# Recognition of a bacterial YHS domain-containing protein by a helical minibinder

A tyrosine on a β-strand, the second of an adjacent pair, marks the site considered here. It belongs to a bacterial YHS domain-containing protein and is flanked by a short helix and several loops. The binder is a three-helix protein of 64 residues. Every structure described, and every rise, fall or tie in affinity, is computed rather than measured.

Target sequence: MAFVQGPEIWLNQLGVSVPCVVKTDRPAMLDEAHRVFINYETYYLADAEALATFRAAPWRFTGKVTDPVSNVRFEPDGDSPRRTHKGRLFYFATAEHAETFAREPGAYATPVVPYAGRM

Starting binder: SIEDKIKTREEAAEYMIEGLKENAKYPGLNRALTIVQKFLADPEKYDLKEVVREFEEAIEEAKQ

Here is the predicted structure of the unmutated complex.
């Protein structure tokens, strides 16, 4: 049986620490149990309470995200159109972009270029 | 610029990891962290100058 290490183990071994976006005075836990995907980005939370707070209204904490259709950075709000694809939440700058994504989510769920999808 | 001076994937990884550590006080590092994770998982997928430039943009965005 092969042992598989998660992507967070290398960051932890290298001594990387980032603040939680919800409890900003606490370090995030870098592991799968505290991980949430929003658009093309990965967010880590400090504990279960922060995770629940984040999941209830991610737009309050993400700052800017990348619209998967236009590749433009924008700040989502409570009215931002959104779709879920394979359990991952995506915000869009416009309803038209959300509709475009919905027609072929697999085409847009993964960025075309390095991470942020910007050229 | 620094992206013009980085020649190898090892140099890029080292630069970006140190950048995360140096900026660990900023709460909006999710974009920069994601870039590093994806680069480490598949370094040959990325253009070095572009990934370093995007990392620096992400760091500056976190400071705002």
């Amino acid at each position: 049986m092969a042992f598989v290490q998660g992507p967070e183990i290398w960051l932890n071994q290298l001594g990387v620490s980032v603040p939680c976006v919800v409890k900003t005075d606490r370090p995030a836990m870098l592991d799968e149990a505290h991980r949430v995907f929003i658009n093309y980005e990965t967010y880590y939370l400090a504990d279960a309470e922060a995770l629940a707070t984040f999941r209830a209204a991610p737009w309050r904490f993400t700052g800017k995200v990348t619209d998967p259709v236009s590749n433009v950075r924008f700040e989502p709000d409570g009215d931002s159109p959104r779709r879920t694809h394979k359990g991952r939440l995506f915000y869009f700058a416009t309803a038209e972009h959300a509709e475009t994504f919905a027609r072929e989510p697999g085409a847009y769920a993964t960025p075309v270029v390095p991470y942020a999808g910007r050229m | 610029s620094i992206e013009d001076k980085i020649k190898t994937r090892e140099e890029a990884a080292e630069y970006m990891i140190e950048g995360l550590k140096e900026n660990a006080k900023y709460p909006g590092l999710n974009r920069a962290l994601t870039i590093v994770q994806k680069f480490l998982a598949d370094p040959e997928k990325y253009d070095l100058k572009e990934v370093v430039r995007e990392f620096e943009e992400a760091i500056e965005e976190a400071k705002q």

Substitutions are always in the binder; other residues belong to the target unless labelled otherwise. The binder's second helix makes most of the initial contacts, meeting Leu11, Val18 and the strand from Glu41 to Tyr44. Each design is built on, and compared with, the current lead, at first the starting binder.

1. Changing arginine 31 to leucine brings a large loss of predicted affinity. The arginine, on the second helix, lies against Glu41, Arg73 and Tyr115; leucine reaches only Glu41. Its length and its charge near Glu41 apparently outweigh any repulsion from Arg73 and Arg118.

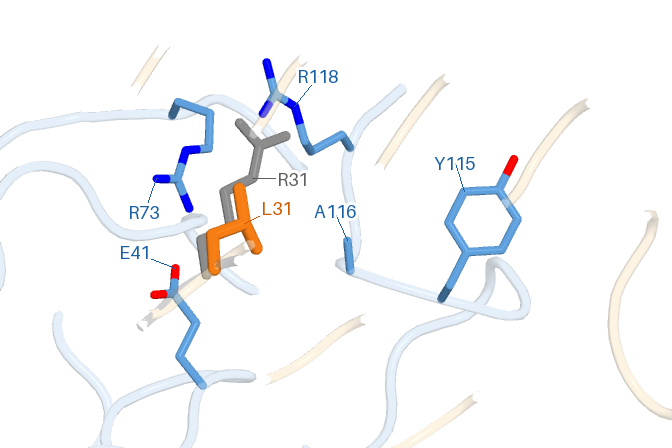
Arginine 31 to leucine beside Glu41, Arg73 and Tyr115, with the old side chain gray, the new one orange and target residues blue. Here and below, any dashes link polar atoms that lie close in one sampled model; the description keeps to bonds found in a majority of the models.

2. For leucine 29 to tyrosine, predicted binding goes up. Leucine, early in the second helix, meets only Val18. Tyrosine extends along that loop to Pro19 and Val21 and hydrogen-bonds to the Pro19 backbone, a combination that probably offsets some contacts lost by the first helix. This design becomes the current lead.

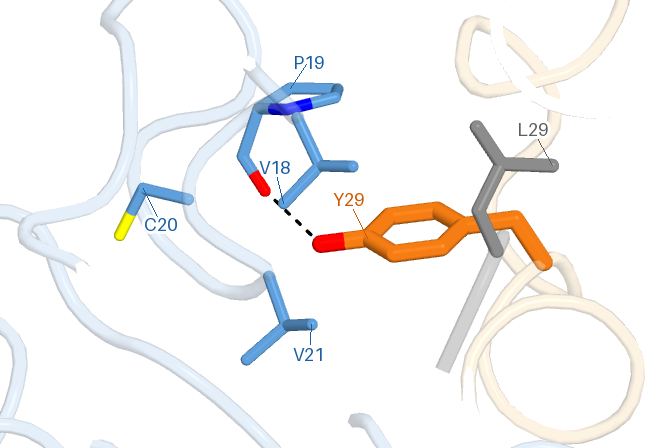
Leucine 29 to tyrosine beside Val18, Pro19 and Val21.

3. With tyrosine 29 to threonine, the binder is predicted to hold the target less firmly. Threonine keeps a hydroxyl but makes no lasting contact, presumably being too short to reach the loop.

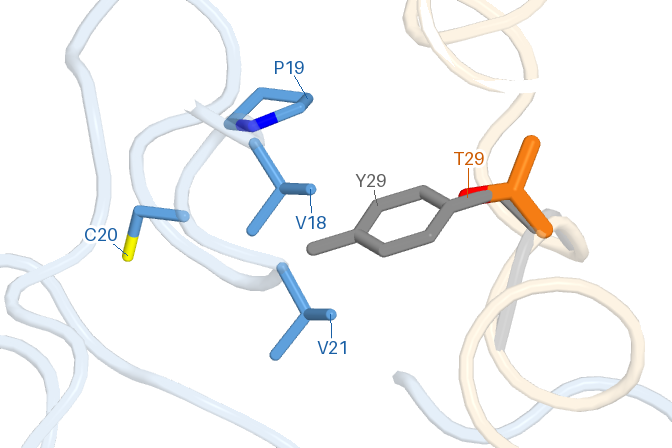
Tyrosine 29 to threonine, shown with Val18, Pro19 and Val21.

4. The leucine 33 to histidine substitution sharply reduces predicted affinity. Leucine rests on Tyr44, whereas histidine only grazes Leu11, Thr42 and Tyr44. The binder shifts, and its Tyr29 loses Pro19. A polar ring seems ill suited to this largely hydrophobic spot.

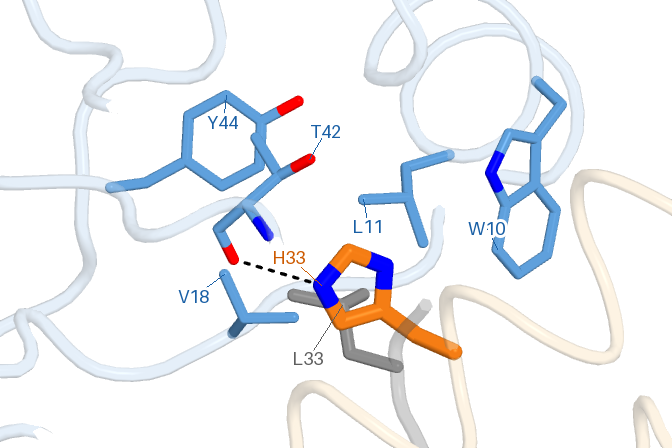
Leucine 33 to histidine amid Leu11, Val18, Thr42 and Tyr44.

5. Combining alanine 24 to phenylalanine, lysine 45 to phenylalanine and glutamate 61 to lysine gives a large predicted loss. The rings, both in binder loops, add contacts with Val18 and with Val113 and Pro114. However, the third helix gives up its salt bridge to Arg73, and binder Thr34 its hydrogen bond to the Thr42 backbone. Charge reversal is a plausible cause, though it is not isolated.

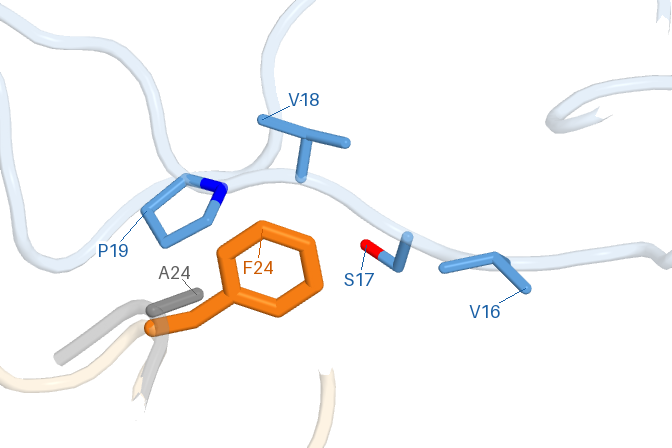
Alanine 24 to phenylalanine near Val18 and Pro19.

6. For arginine 31 to threonine, glutamate 54 to tryptophan and glutamate 61 to tryptophan together, modelled binding drops steeply. The binder adopts a different pose, with threonine on Val113, Trp54 of the binder on Tyr115 and Met119, and its Trp61 on Thr66. Both former contacts with Arg73, including the salt bridge, disappear, and the new packing evidently does not compensate.

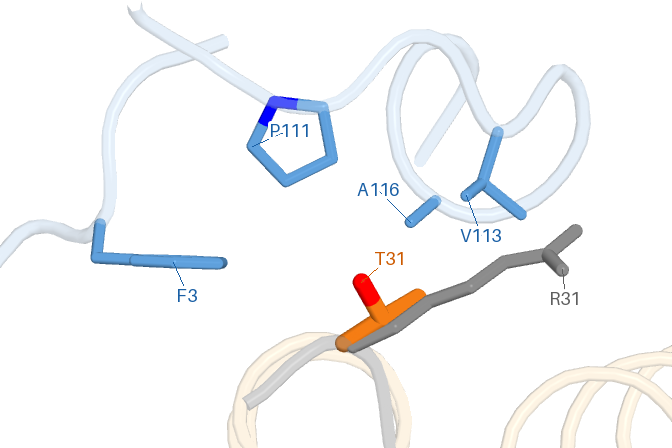
Arginine 31 to threonine near Val113 and Ala116, with the old binder laid onto the new pose.

7. With alanine 41 to glutamate, lysine 45 to phenylalanine and tyrosine 46 to glutamine, the predicted hold is weaker. Glutamate, late in the second helix, merely brushes Pro7 and Trp10. In the following loop, phenylalanine gains Tyr115 while glutamine loses the tyrosine's light contact with Pro114 and Tyr115. These small changes do not clearly explain the decline.

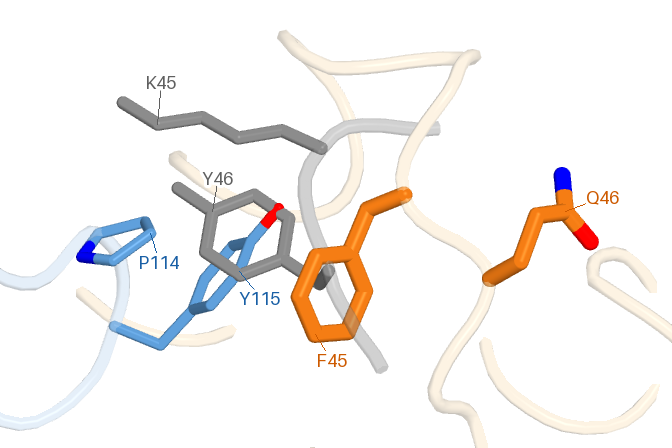
Lysine 45 to phenylalanine and tyrosine 46 to glutamine near Pro114 and Tyr115.

8. The tyrosine 29 to asparagine substitution greatly reduces computed affinity. Like threonine, asparagine forfeits the packing on Val18, Pro19 and Val21 and the backbone hydrogen bond. Hydrogen-bonding capacity seems of little use here without reach and nonpolar surface.

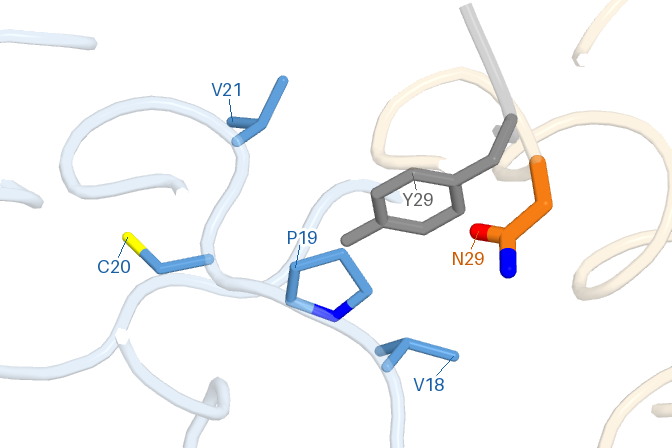
Tyrosine 29 to asparagine, shown with Val18, Pro19 and Val21.

9. A design with isoleucine 17 to valine, leucine 33 to valine and glutamate 54 to arginine roughly matches the current lead in predicted affinity. Position 17 remains marginal, and position 33 trades Tyr44 for Val18. Arginine hydrogen-bonds to the Gly117 backbone where glutamate lay on Tyr115, and binder Tyr26 takes over the Pro19 hydrogen bond from binder Tyr29. Gains and losses may cancel; the current lead stays.

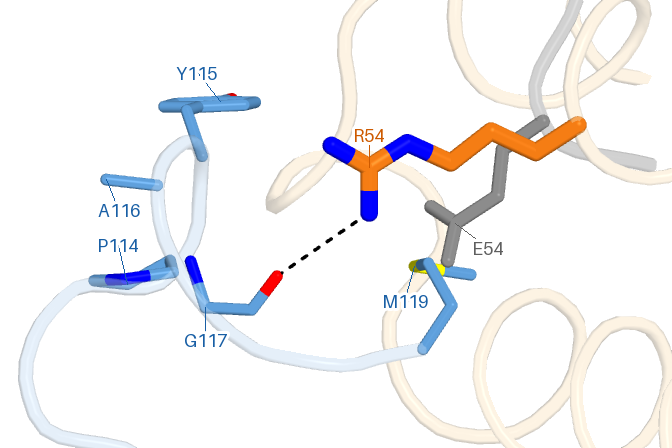
Glutamate 54 to arginine near Tyr115 and Gly117.

10. For tyrosine 29 to tryptophan, leucine 33 to methionine and lysine 45 to arginine, predicted binding goes down. Methionine adds Leu11 and Val18 to the Tyr44 contact, and arginine skims Gly117. Tryptophan retains Val18 and Pro19 but loses Val21 and the hydrogen bond, a possible cause that cannot be separated from the other substitutions.

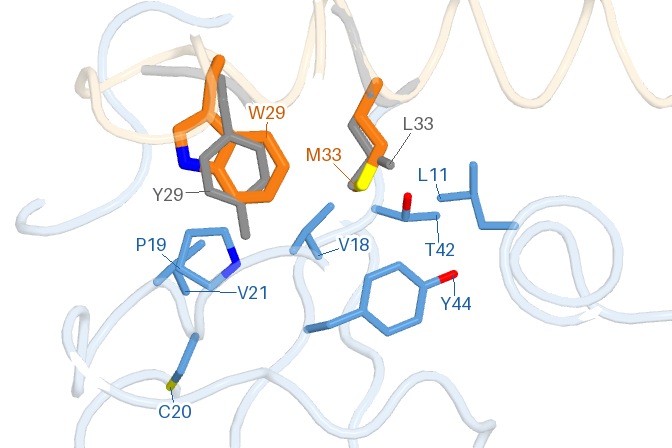
Leucine 33 to methionine and tyrosine 29 to tryptophan with Leu11, Val18, Pro19, Val21 and Tyr44.

11. With leucine 20 to glycine, the modelled grip is far looser. Removing this first-helix side chain abolishes its contact with Val18, and glycine may also destabilize the helix. The binder slides onto Trp10, and its Leu33 leaves Tyr44.

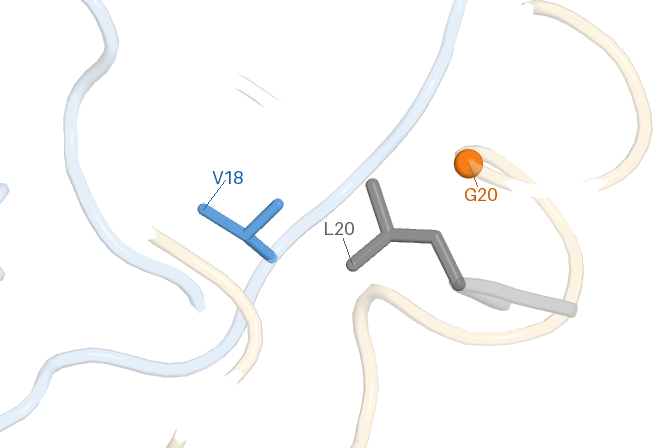
Leucine 20 to glycine beside Val18.

12. Substituting threonine 34 to isoleucine, alanine 41 to tyrosine and tyrosine 46 to tryptophan greatly reduces predicted affinity. No reliable bound arrangement emerges, so the new contacts are unknown. Threonine lies against Glu41 and hydrogen-bonds to the Thr42 backbone, which isoleucine's side chain cannot do, but the two enlarged, formerly peripheral residues could also be responsible.

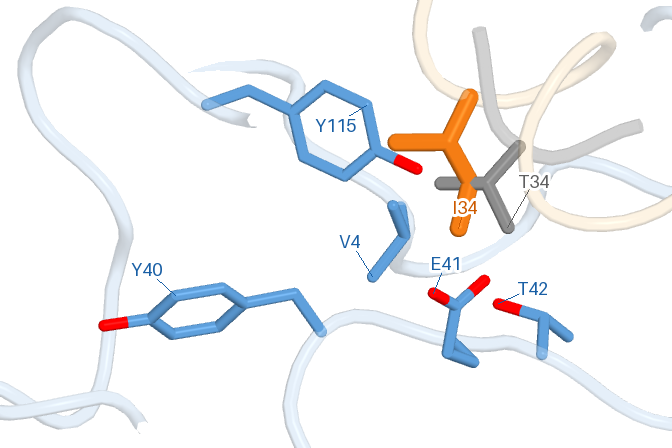
Threonine 34 to isoleucine with Glu41 and Thr42.

13. Changing proline 27 to glutamate produces a large predicted loss. Either residue only grazes Phe61, and the contacts offer little explanation, although binder Lys21 leaves Val16. Proline may help shape the loop that leads into the second helix.

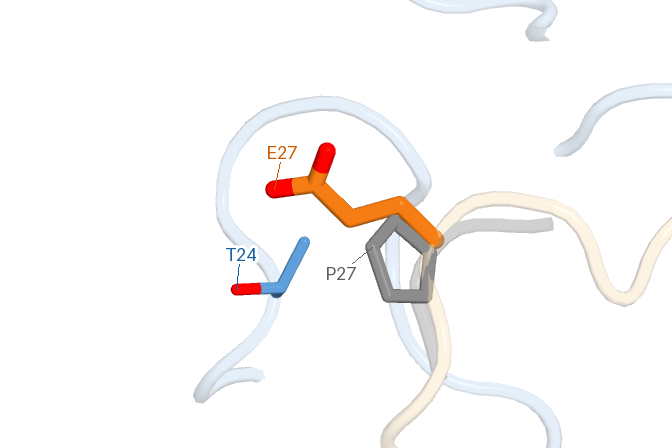
Proline 27 to glutamate near Thr24.

14. For glutamine 37 to leucine, computed binding rises. Glutamine, on the second helix, touches Pro7 and Leu11 and hydrogen-bonds to Thr42 and Tyr44. Leucine packs against all four, suggesting that this recess favors a compact hydrophobic group over an amide. Binder Lys21 and Lys38 also gain hydrogen bonds to the backbones of Leu14 and Tyr40, respectively. This design is the new current lead.

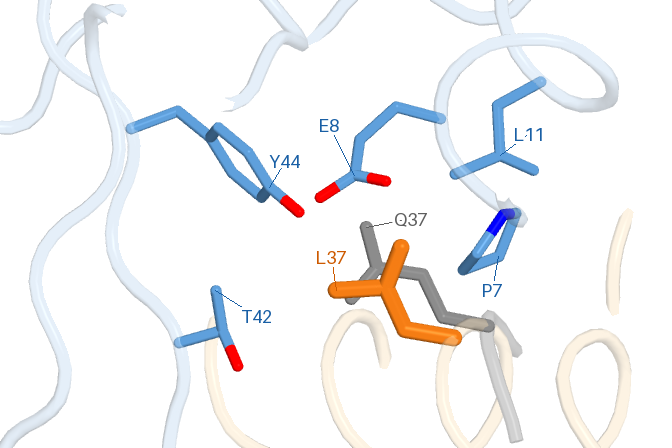
Glutamine 37 to leucine amid Pro7, Leu11, Thr42 and Tyr44.

15. With alanine 24 to tryptophan, leucine 37 to tyrosine and leucine 40 to methionine, the binder is predicted to hold much less firmly. Tryptophan adds Pro19, but the pose shifts: tyrosine leaves Leu11 and Tyr44 for Gly6 and Phe37, and methionine leaves Leu11 for Phe3 and Trp10. The tyrosine may be too large for the recess, though it is not tested alone.

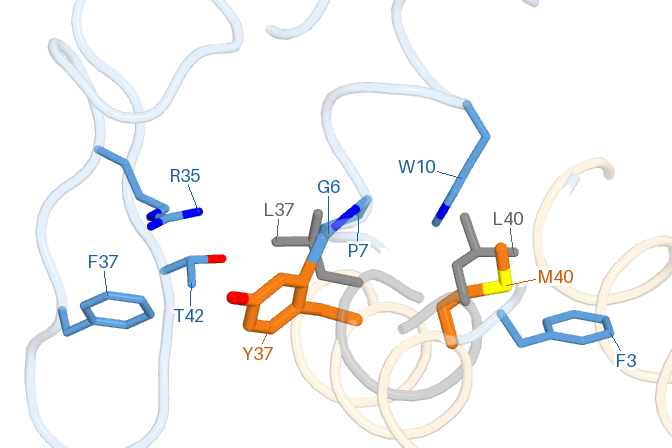
Leucine 37 to tyrosine and leucine 40 to methionine near Phe3, Pro7, Trp10, Phe37 and Thr42.

16. The leucine 33 to valine substitution markedly reduces predicted affinity. The shorter side chain only brushes Val18 and Tyr44, so leucine's reach to Tyr44 probably matters. The tolerance of valine in design 9 may depend on its companion substitutions or on the earlier background.

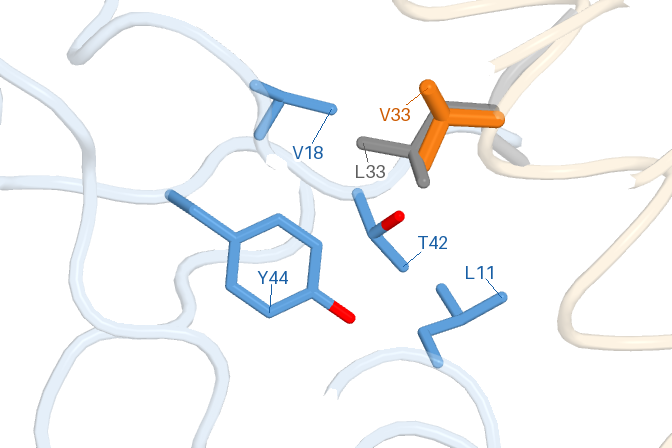
Leucine 33 to valine amid Leu11, Val18, Thr42 and Tyr44.

17. Changing aspartate 47 to serine leaves predicted affinity about level. Aspartate, in the loop before the third helix, has no persistent contact, and serine scarcely reaches Tyr115. The current lead is retained.

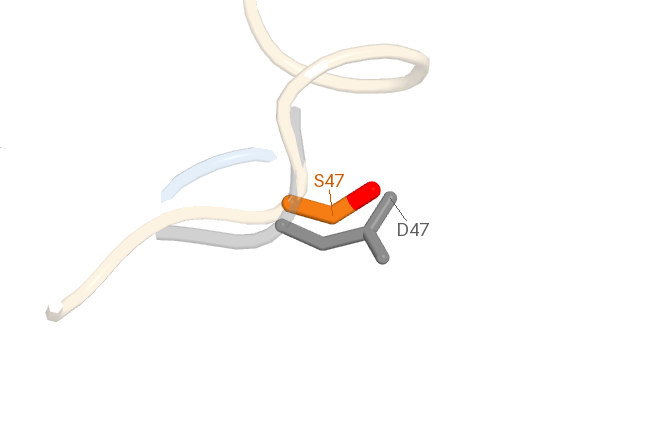
Aspartate 47 to serine, with no target residue close enough to draw.

18. For asparagine 30 to alanine, alanine 41 to glutamate and aspartate 47 to serine together, predicted binding goes up. Alanine keeps the asparagine's contact with Tyr43 but gives up hydrogen bonds to Glu41 and the Thr42 backbone. Position 41 loosens its contact with Pro7, while the serine's backbone hydrogen-bonds to that of Pro114. Shedding a polar group that is costly to bury could help, but no single substitution can be credited, and serine alone is neutral. All three are carried forward.

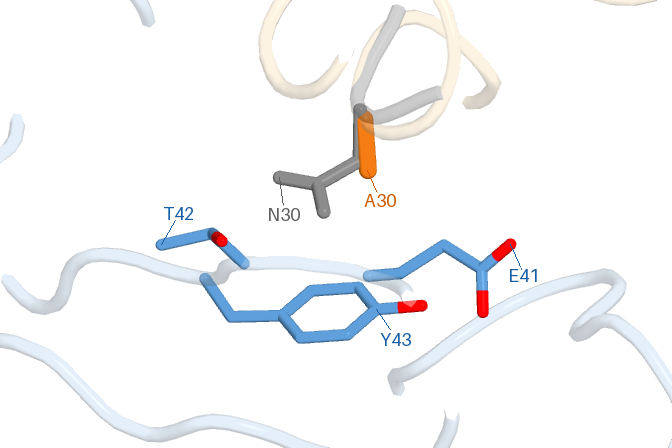
Asparagine 30 to alanine beside Glu41, Thr42 and Tyr43.

Design 18 is the best overall, with far higher predicted affinity than the starting binder and a confidently modelled interface. It differs from the start at binder residues Tyr29, Ala30, Leu37, Glu41 and Ser47.

Final binder: SIEDKIKTREEAAEYMIEGLKENAKYPGYARALTIVLKFLEDPEKYSLKEVVREFEEAIEEAKQ

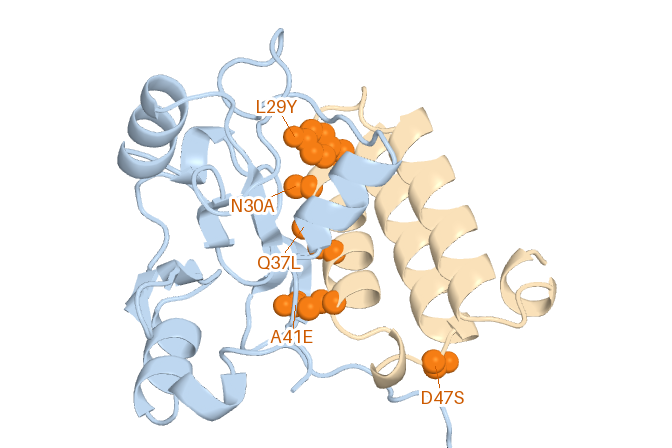
The final complex, with the target pale blue, the binder pale orange and the side chains that differ from the start as orange spheres.

The predictions favor an interface carried by the binder's second helix: tyrosine at 29 to span Val18 to Val21 and bond to the Pro19 backbone, leucine at 33 against Tyr44, and leucine at 37 among Pro7, Leu11, Thr42 and Tyr44. They also favor keeping the binder's Leu20, Pro27 and long, charged Arg31. Binder Thr34, bonded to the Thr42 backbone, and binder Glu61, paired with Arg73, appear worth retaining, and alanine suits position 30, although these rest on combined substitutions. The models disfavor short polar residues at 29, histidine or a lone change to valine at 33, and glycine at 20. Added aromatic bulk at the edges of the interface brings no predicted gain in any combination tried.